The surface this binder covers is a stretch of β-strands, neighbouring loops and a bit of helix, mixing acidic side chains with aromatic and aliphatic ones. It belongs to the nickel uptake substrate-specific transmembrane region from Rhodobacterales, and the sequence here may be just one domain of that protein. The binder is an antibody Fv. Every structure and change in binding below comes from a computer's assessment of predicted interfaces, not from measurement.

Target: MTRAGFLSGLALAIAVAASPAAAHRLNVFAFVEDGQVVVEAKFSTGRLPVAGEVRVYDAAGEQIQTLDLGETGTMMFPLDPSYATGLTIEVEASEGHEDYWILSPDDIAKGAAE

Starting binder: VH: QVQLVQSGAEVKKPGSSVKVSCKASGGTFGRGLVSWVRQAPGQGLEWMGWIDPSKGQKNYAQKFQGRVIITADESSNTAYMELNSLKSEDTAVYYCAKEDLSYSDISYPPAFQGFNIWGQGTMVTVSS VL: DIVLTQTPLSLPVSLGDQASISCRSSQSLLSSNGNNYLHWYLQKPGQSPKLLIYKTSNRASGVPDRFSGSGSGTDFTLKISRVEAEDLGVYFCSQDFHVILYTFGAGTKLELK

Here is the predicted structure of the unmutated complex.
Amino acid sequence: MTRAGFLSGLALAIAVAASPAAAHRLNVFAFVEDGQVVVEAKFSTGRLPVAGEVRVYDAAGEQIQTLDLGETGTMMFPLDPSYATGLTIEVEASEGHEDYWILSPDDIAKGAAE
Amino acid sequence: QVQLVQSGAEVKKPGSSVKVSCKASGGTFGRGLVSWVRQAPGQGLEWMGWIDPSKGQKNYAQKFQGRVIITADESSNTAYMELNSLKSEDTAVYYCAKEDLSYSDISYPPAFQGFNIWGQGTMVTVSS
Amino acid sequence: DIVLTQTPLSLPVSLGDQASISCRSSQSLLSSNGNNYLHWYLQKPGQSPKLLIYKTSNRASGVPDRFSGSGSGTDFTLKISRVEAEDLGVYFCSQDFHVILYTFGAGTKLELK
Repeated sequence: MTRAGFLSGLALAIAVAASPAAAHRLNVFAFVEDGQVVVEAKFSTGRLPVAGEVRVYDAAGEQIQTLDLGETGTMMFPLDPSYATGLTIEVEASEGHEDYWILSPDDIAKGAAE
Repeated sequence: QVQLVQSGAEVKKPGSSVKVSCKASGGTFGRGLVSWVRQAPGQGLEWMGWIDPSKGQKNYAQKFQGRVIITADESSNTAYMELNSLKSEDTAVYYCAKEDLSYSDISYPPAFQGFNIWGQGTMVTVSS
Repeated sequence: DIVLTQTPLSLPVSLGDQASISCRSSQSLLSSNGNNYLHWYLQKPGQSPKLLIYKTSNRASGVPDRFSGSGSGTDFTLKISRVEAEDLGVYFCSQDFHVILYTFGAGTKLELK
């Protein structure tokens, strides 16, 4: 797409679909609370993804679950003793963009239900 | 390919602190983790911890927990390692290192491929 | 903690020799996906380490085919089919099997007899 010439009549930054897409990062973080792994996703624009996939990887890098992100940018799933050595949470929004968060053994231990 | 350029050598007294910098040059850090690894004279390599510069997430080796602080400033493409309460045993070359993921599809965190980008090392000498 | 034990600690050679270096892990590094998360580095005097082999047998970019890696589970080997002067230095194995807990072997010095 391109077009040096395409700007001959349009001197503007459609930086958008392309450029605002570059500013359009997905940010993921996760934590453990009350026996649940909590996953939160938000675009850098502040907007929440309304659909997507959550992929859960164990400490060895094996994908062990595939879950629905849901419609609110937040989801959770139960903690399991086998997760004690660590997890990686990857989220891919249906409109594109993905990010990940690594939960260390310490992160999991701190958040485990008492 | 990105290069990691570290700050210069330091001579420190016991009990003080040192902060070593690691700047990405010829590009940005990109996705993935930046690790710190040290090597005492004539000894092997010892991993200290990592940081993800894009989100500030970090993890430390148990041996250094409580003494090491790893930070990053994404806007300046620079990571930092600060080691507190220095002892003579902390005399070492300190390296930053990362995985170059420019050749792979990264749908899972950029680990498990080894460190193929290393800084030049920063000698820290702790003596009275 | 995963401990890596390298043998020998010193390996004297003549140029043109075949060399073999062992790394033994205190725990299996074999994933259910078939990968073993063990890597090899060479460090020449005064230089930073350089990645040679990742995931047991994959040569890093620019590494000559005289270097080969093998092994599975707990026992791993780096071989050099014909040692050249540029191959002299200290070889380290490393693992990152449990995502965030990197460890290194103590090193094997490859040196001239």

Numbering is sequential along each chain, not by an antibody scheme. Binder residues carry VH or VL, and unlabelled residues are the target's. Each step mutates the running best, initially the starting binder.

Step 1 tries VH G32I/S107K with VL S32V/Y37F. VH Gly32 has no stable contact, while VH Ser107 grazes Glu90, VL Ser32 Glu62 and VL Tyr37 Ala60. Once this variant is considered, binding is expected to decrease relative to the running best. The model cannot place it reliably, so no individual cause emerges, and it is dropped.

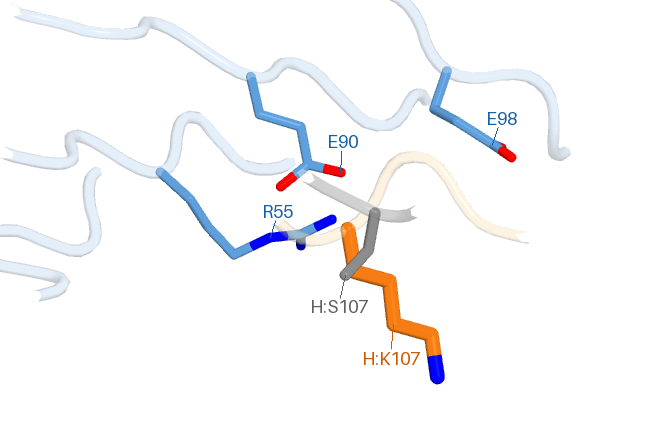
VH S107K near target Arg55, Glu90 and Glu98, with the old side chain gray, the new one orange and target residues blue. The close-ups each come from a single predicted structure, whose polar contacts are dashed; the description keeps to bonds found in a majority of the models.

Step 2 introduces VH D52Y/Y108P/F112R with VL H98L. VH Asp52 hydrogen-bonds to Tyr100, VH Tyr108 rests against Tyr57 and Thr88, VH Phe112 covers Ala60 and Gly61, and VL His98 brushes Ala59. Per the model, the combination probably boosts affinity, and it becomes the running best.

The pose shifts. VH Tyr52 lies against Tyr100 and hydrogen-bonds to Asp99, VH Pro108 adds Glu90 to its predecessor's contacts, VH Arg112 bonds to the Ala59 backbone while touching Ala60, and VL Leu98 settles against Ala59. VH Arg31 and VH Lys55 gain bonds to the backbones of Tyr100 and Val28, respectively. Pairing close packing with hydrogen bonds plausibly suits this partly polar surface, though the credit cannot be divided.

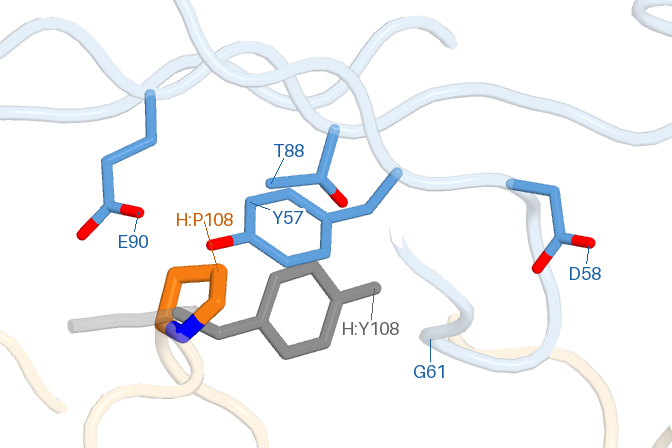
VH Y108P among target Tyr57, Thr88 and Glu90.

Step 3 tests VH Y52F/K55V/R112F with VL I100M. VH Tyr52 and VH Arg112 hold the bonds just described, and VL Ile100 touches Ser104 and Pro105. VH Lys55 forms a salt bridge with Asp99, bonds to the Val28 and Tyr100 backbones and leans on Trp101. For this binder, predicted association is strongly disfavored relative to the running best. No dependable pose emerges. The VH replacements all lack side-chain hydrogen-bond donors, a likely liability.

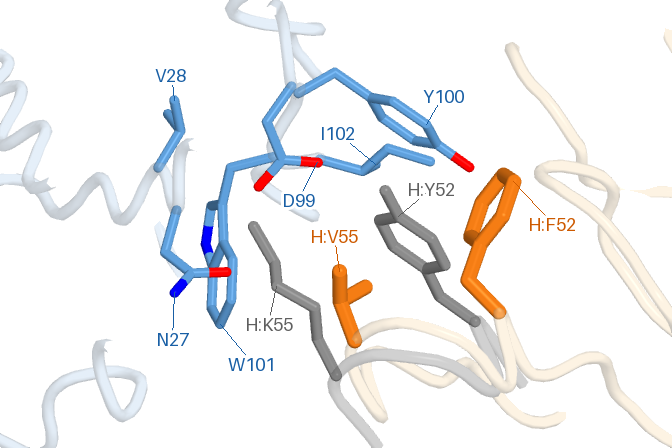
VH K55V/Y52F laid onto the earlier pose, near target Val28, Asp99, Tyr100 and Trp101.

Step 4 makes VH G32V/P109L. VH Gly32 skims Tyr100, and VH Pro109 sits against it. When you put these into the binder, predicted affinity falls sharply, and the docking becomes uncertain. Glycine and proline both shape loop backbones, so replacing them may distort the loops around Tyr100.

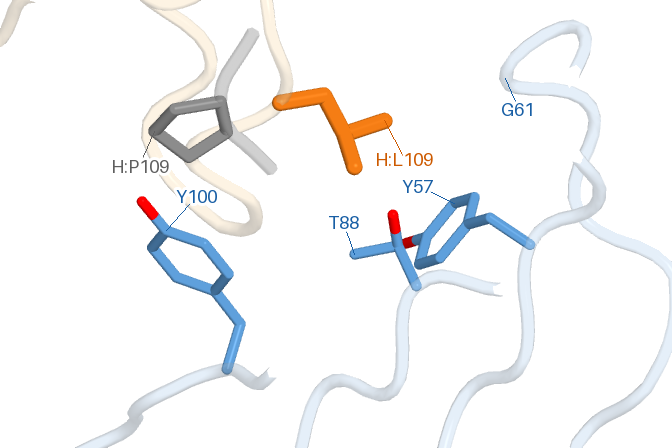
VH P109L near target Tyr57, Thr88 and Tyr100.

Step 5 applies VH Y52D/I106Y/P108Y with VL L98Q. VH Tyr52 engages Asp99 and Tyr100, VH Ile106 has no lasting contact, VH Pro108 meets Tyr57, Thr88 and Glu90, and VL Leu98 touches Ala59. With this variant, binding is expected to decrease.

VH Asp52 bonds to Tyr100 but no longer engages Asp99, VH Tyr106 finds no partner, VH Tyr108 lies against Glu90 and Glu98, and VL Gln98 only grazes Ala59. The VH Arg31 bond to Tyr100 goes, as does a salt bridge from VH Glu74 to Arg25. Poorer packing and an acid placed near Asp99 may both contribute.

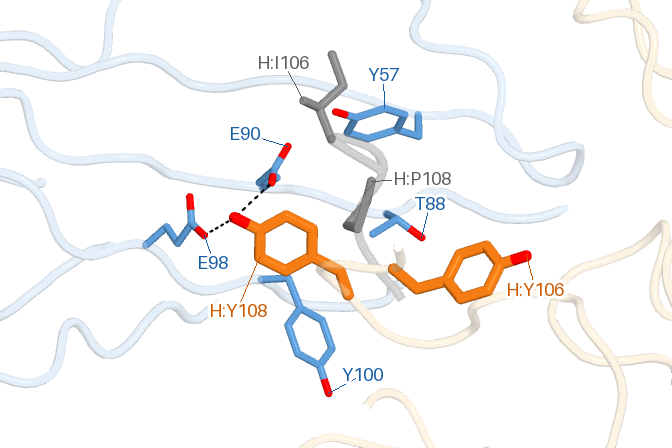
VH P108Y/I106Y near target Tyr57, Glu90, Glu98 and Tyr100.

Step 6 is VL S31I alone, at a serine lightly touching Ala60. Per the model, it probably lowers affinity. The pose is unresolved, but a branched hydrophobic side chain may fit poorly so near the acidic Glu62.

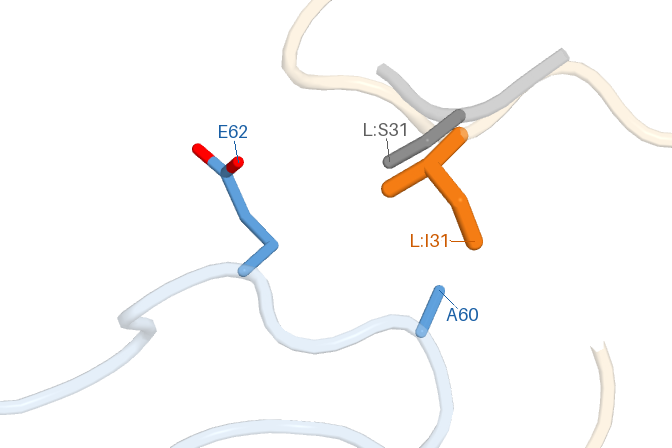
VL S31I laid onto the earlier pose, beside target Ala60 and Glu62.

Step 7 pairs VH S54N with VL N33G. VH Ser54 has no steady partner, and VL Asn33 now only skims Glu62. For the binder carrying both, predicted association is favored, making it the running best.

VH Asn54 merely brushes Arg25, and VL Gly33 Glu62. Elsewhere, VL Ser31 gains a hydrogen bond to Glu62, VH Arg112 bonds to the Ala60 backbone and VH Pro108 reaches Tyr100, although VH Lys55 loses its Tyr100 bond and VL Val99 loosens from Ile102. The benefit looks indirect, perhaps from the loops resettling.

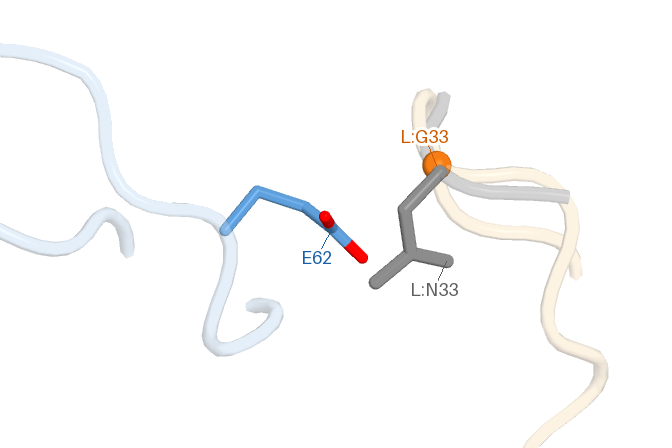
VL N33G beside target Glu62.

Step 8 combines VH W50F with VL Y37N. VH Trp50 presses on Ile102, and VL Tyr37 grazes Ala60 and Glu62. When you put these in, predicted affinity drops steeply, with no trustworthy pose. Both mutations shrink an aromatic side chain, possibly leaving gaps at the interface or beneath the binder's loops.

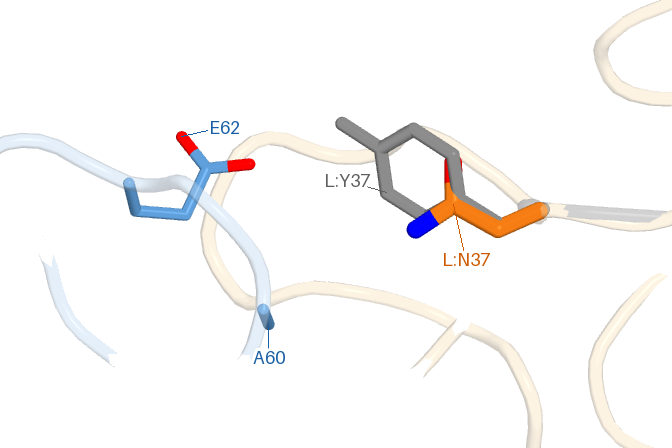
VL Y37N laid onto the earlier pose, near target Ala60 and Glu62.

Step 9 tries VH Y103F/S107R with VL S31N/L98F. VH Tyr103 makes no stable contact, VH Ser107 hydrogen-bonds to Tyr57 and Glu90, VL Ser31 bonds to Glu62, and VL Leu98 rests on Ala59. Once these are included, binding is expected to weaken.

The pose moves. VH Arg107 forms a salt bridge with Glu92 but lies against the similarly charged Arg55, while VH Pro108 leaves Glu90 and Tyr100. VL Asn31 bonds to the Ala60 backbone, and VL Ser32 takes over Glu62. VL Phe98 keeps Ala59, and VH Phe103 remains unengaged. Repulsion and lost packing may outweigh the new salt bridge.

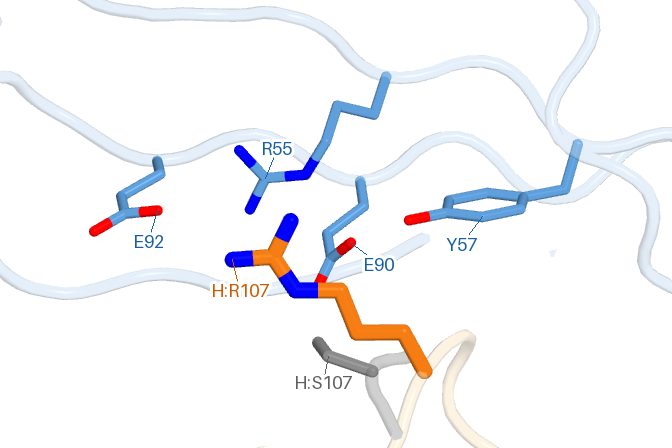
VH S107R among target Arg55, Tyr57, Glu90 and Glu92.

Step 10 makes VH Y52D/P108Y with VL G33N/L98V. VH Tyr52 engages Asp99 and Tyr100, VH Pro108 spans Tyr57, Thr88, Glu90 and Tyr100, VL Gly33 skims Glu62, and VL Leu98 meets Ala59. Per the model, the set probably lowers affinity greatly, and no clear pose results. It shares its VH reversions with step 5, which suggests that at least one of VH Tyr52 and VH Pro108 matters.

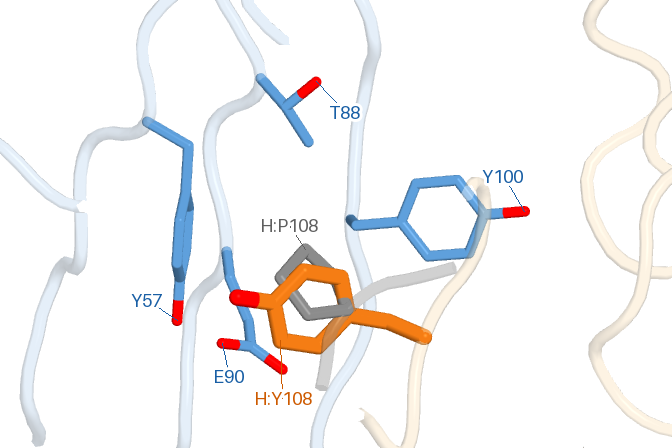
VH P108Y laid onto the earlier pose, near target Tyr57, Thr88, Glu90 and Tyr100.

Step 11 introduces VH K55F/Q57F. VH Lys55 pairs with Asp99, bonds to the Val28 backbone and touches Asn27, Phe29 and Trp101. VH Gln57 touches Trp101 and bonds to the Ile102 backbone. For this binder, predicted association is heavily disfavored, and its placement is uncertain. Phenylalanine might seem a natural partner for Trp101, but it cannot replace those polar bonds.

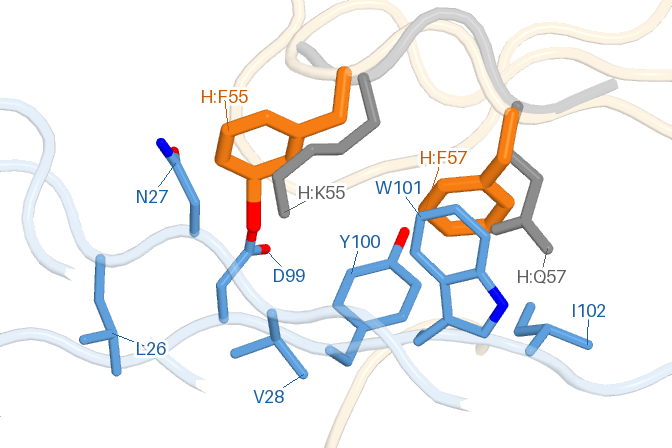
VH K55F/Q57F near target Val28, Asp99, Trp101 and Ile102.

Step 12 tests VH Y52F/P110N. VH Tyr52 bonds to Asp99 and lies on Tyr100, while VH Pro110 brushes Ile102. When you make both mutations, predicted affinity falls a long way, without a reliable pose. Losing the tyrosine hydroxyl, as in step 3, may matter, but so may loosening CDR-H3.

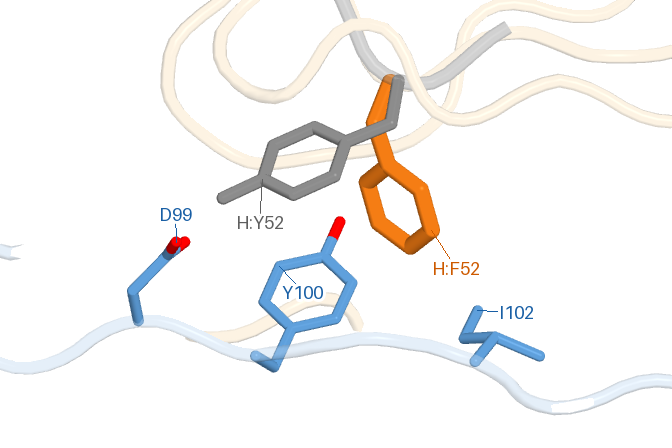
VH Y52F laid onto the earlier pose, beside target Asp99, Tyr100 and Ile102.

Step 13 joins VH S102T to VL Y37E. VH Ser102 has no regular contact, and VL Tyr37 lightly touches Ala60 and Glu62. With this pair, binding is expected to decrease substantially, and the model settles on no convincing arrangement. Glutamate could repel Glu62, although neutral replacements of VL Tyr37 also appear in weaker variants, so the tyrosine itself may be important.

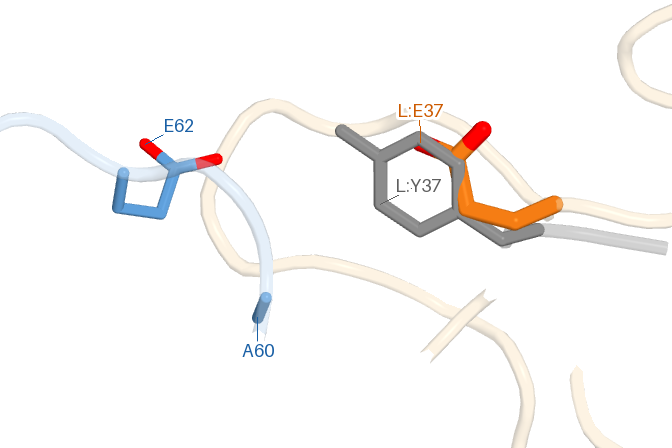
VL Y37E near target Ala60 and Glu62.

Step 14 applies VH L33V/Q57V. VH Leu33 grazes Tyr100 and Ile102, and VH Gln57 holds Trp101 and the Ile102 backbone. Per the model, the pair probably lowers affinity markedly, leaving the pose in doubt. As in step 11, the glutamine's hydrogen bond is a likely casualty, and the shorter VH Val33 may also pack less well.

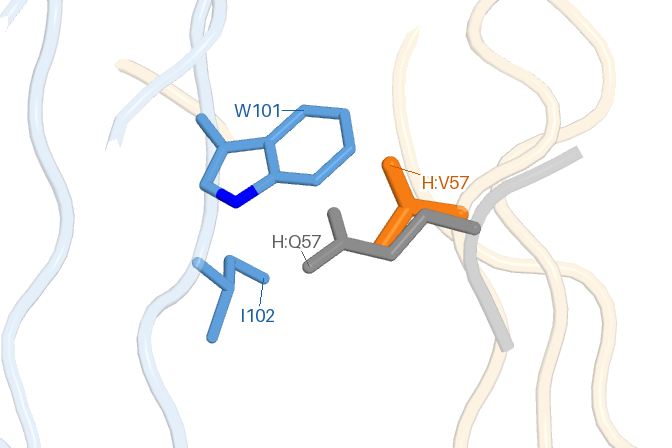
VH Q57V laid onto the earlier pose, beside target Trp101 and Ile102.

Step 15 tries VH R31Y/S102K/R112K with VL V99A. VH Arg31 forms a salt bridge with Glu98 and a backbone bond to Tyr100, VH Ser102 is unengaged, VH Arg112 holds Ala60, and VL Val99 skims Ala59 and Ile102. For this variant, predicted association is disfavored.

VH Tyr31 keeps the backbone bond and touches Glu98, but cannot pair charges with it. VH Lys102 finds no partner, while VH Lys112 and VL Ala99 both bond to the Ala59 backbone. VL Tyr37 and VH Leu33 gain contacts, but VH Ser107 loses its bonds and VL Leu98 its packing. The missing salt bridge is one plausible cause.

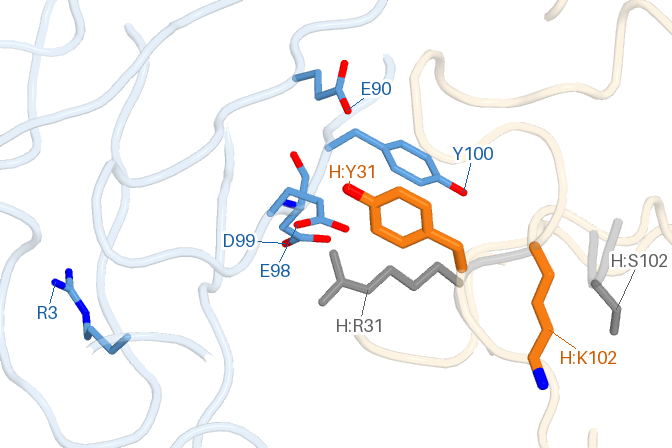
VH R31Y/S102K near target Glu90, Glu98 and Tyr100.

Step 16 is VL I100P alone, replacing an isoleucine that rests on Pro105. When you put it in, predicted affinity rises, and the variant becomes the running best. VL Pro100 contacts Ser104 and VH Leu33 closes onto Ile102, while VH Ser107 loses its bonds to Tyr57 and Glu90. That exchange does not clearly explain the gain, but proline may steady CDR-L3.

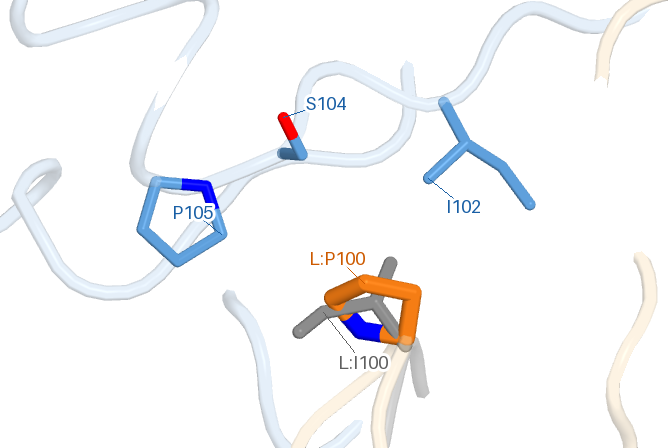
VL I100P beside target Ile102, Ser104 and Pro105.

Step 17 makes VH K58T/N116D, at positions with no stable target contact. Once these are considered, binding is expected to increase, and both are kept. Neither new residue engages the target, and VL Pro100 loses its Ser104 contact, so the contacts leave the improvement unexplained.

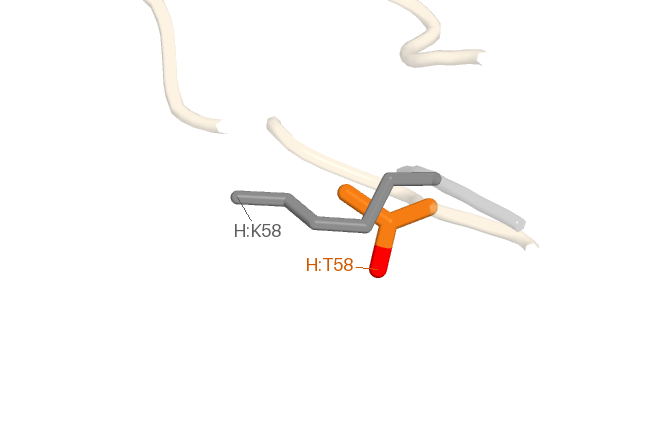
VH K58T, with no target residue close enough to draw.

This variant is the overall best. It carries VH D52Y/S54N/K58T/Y108P/F112R/N116D and VL N33G/H98L/I100P, has a confidently modelled interface, and is predicted to bind far better than the starting binder.

Final binder: VH: QVQLVQSGAEVKKPGSSVKVSCKASGGTFGRGLVSWVRQAPGQGLEWMGWIYPNKGQTNYAQKFQGRVIITADESSNTAYMELNSLKSEDTAVYYCAKEDLSYSDISPPPARQGFDIWGQGTMVTVSS VL: DIVLTQTPLSLPVSLGDQASISCRSSQSLLSSGGNNYLHWYLQKPGQSPKLLIYKTSNRASGVPDRFSGSGSGTDFTLKISRVEAEDLGVYFCSQDFLVPLYTFGAGTKLELK

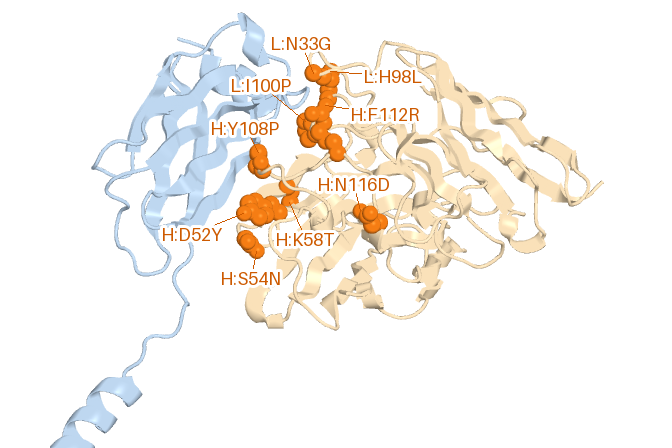
The whole final complex, with the target pale blue, the binder pale orange and side chains that differ from the start as orange spheres.

The predictions favor a binder built around the target strand from Glu98 to Ile102. Its acids and exposed backbone call for positive charge and hydrogen-bond donors: VH Arg31 for Glu98 and nearby Glu90, VH Lys55 and the VH Tyr52 hydroxyl for Asp99, and VH Gln57 for the Ile102 backbone. Its bulky side chains call for close packing, with VH Tyr52, VH Pro108 and VH Pro109 on Tyr100, and VH Trp50 and VH Leu33 on Ile102. At the margins, small polar VH Ser107 bonds to Tyr57 and Glu90, and VH Glu74 pairs with Arg25.

On the loop from Ala59 to Glu62, the model favors hydrophobic cover from VL Phe97 and VL Leu98, bonds to the target backbone from VH Arg112 and VL Val99, and small residues, VL Ser31 and VL Gly33, beside Glu62. Proline is preferred at VL position 100.

The predictions argue against swapping the polar anchors for hydrophobic residues, placing like charges near Arg55, Asp99 or Glu62, shrinking VH Trp50 or VL Tyr37, and replacing VH Gly32 or the CDR-H3 prolines. Only VL S31I and VL I100P are tested alone, so the other preferences remain inferences from contacts and combined mutations.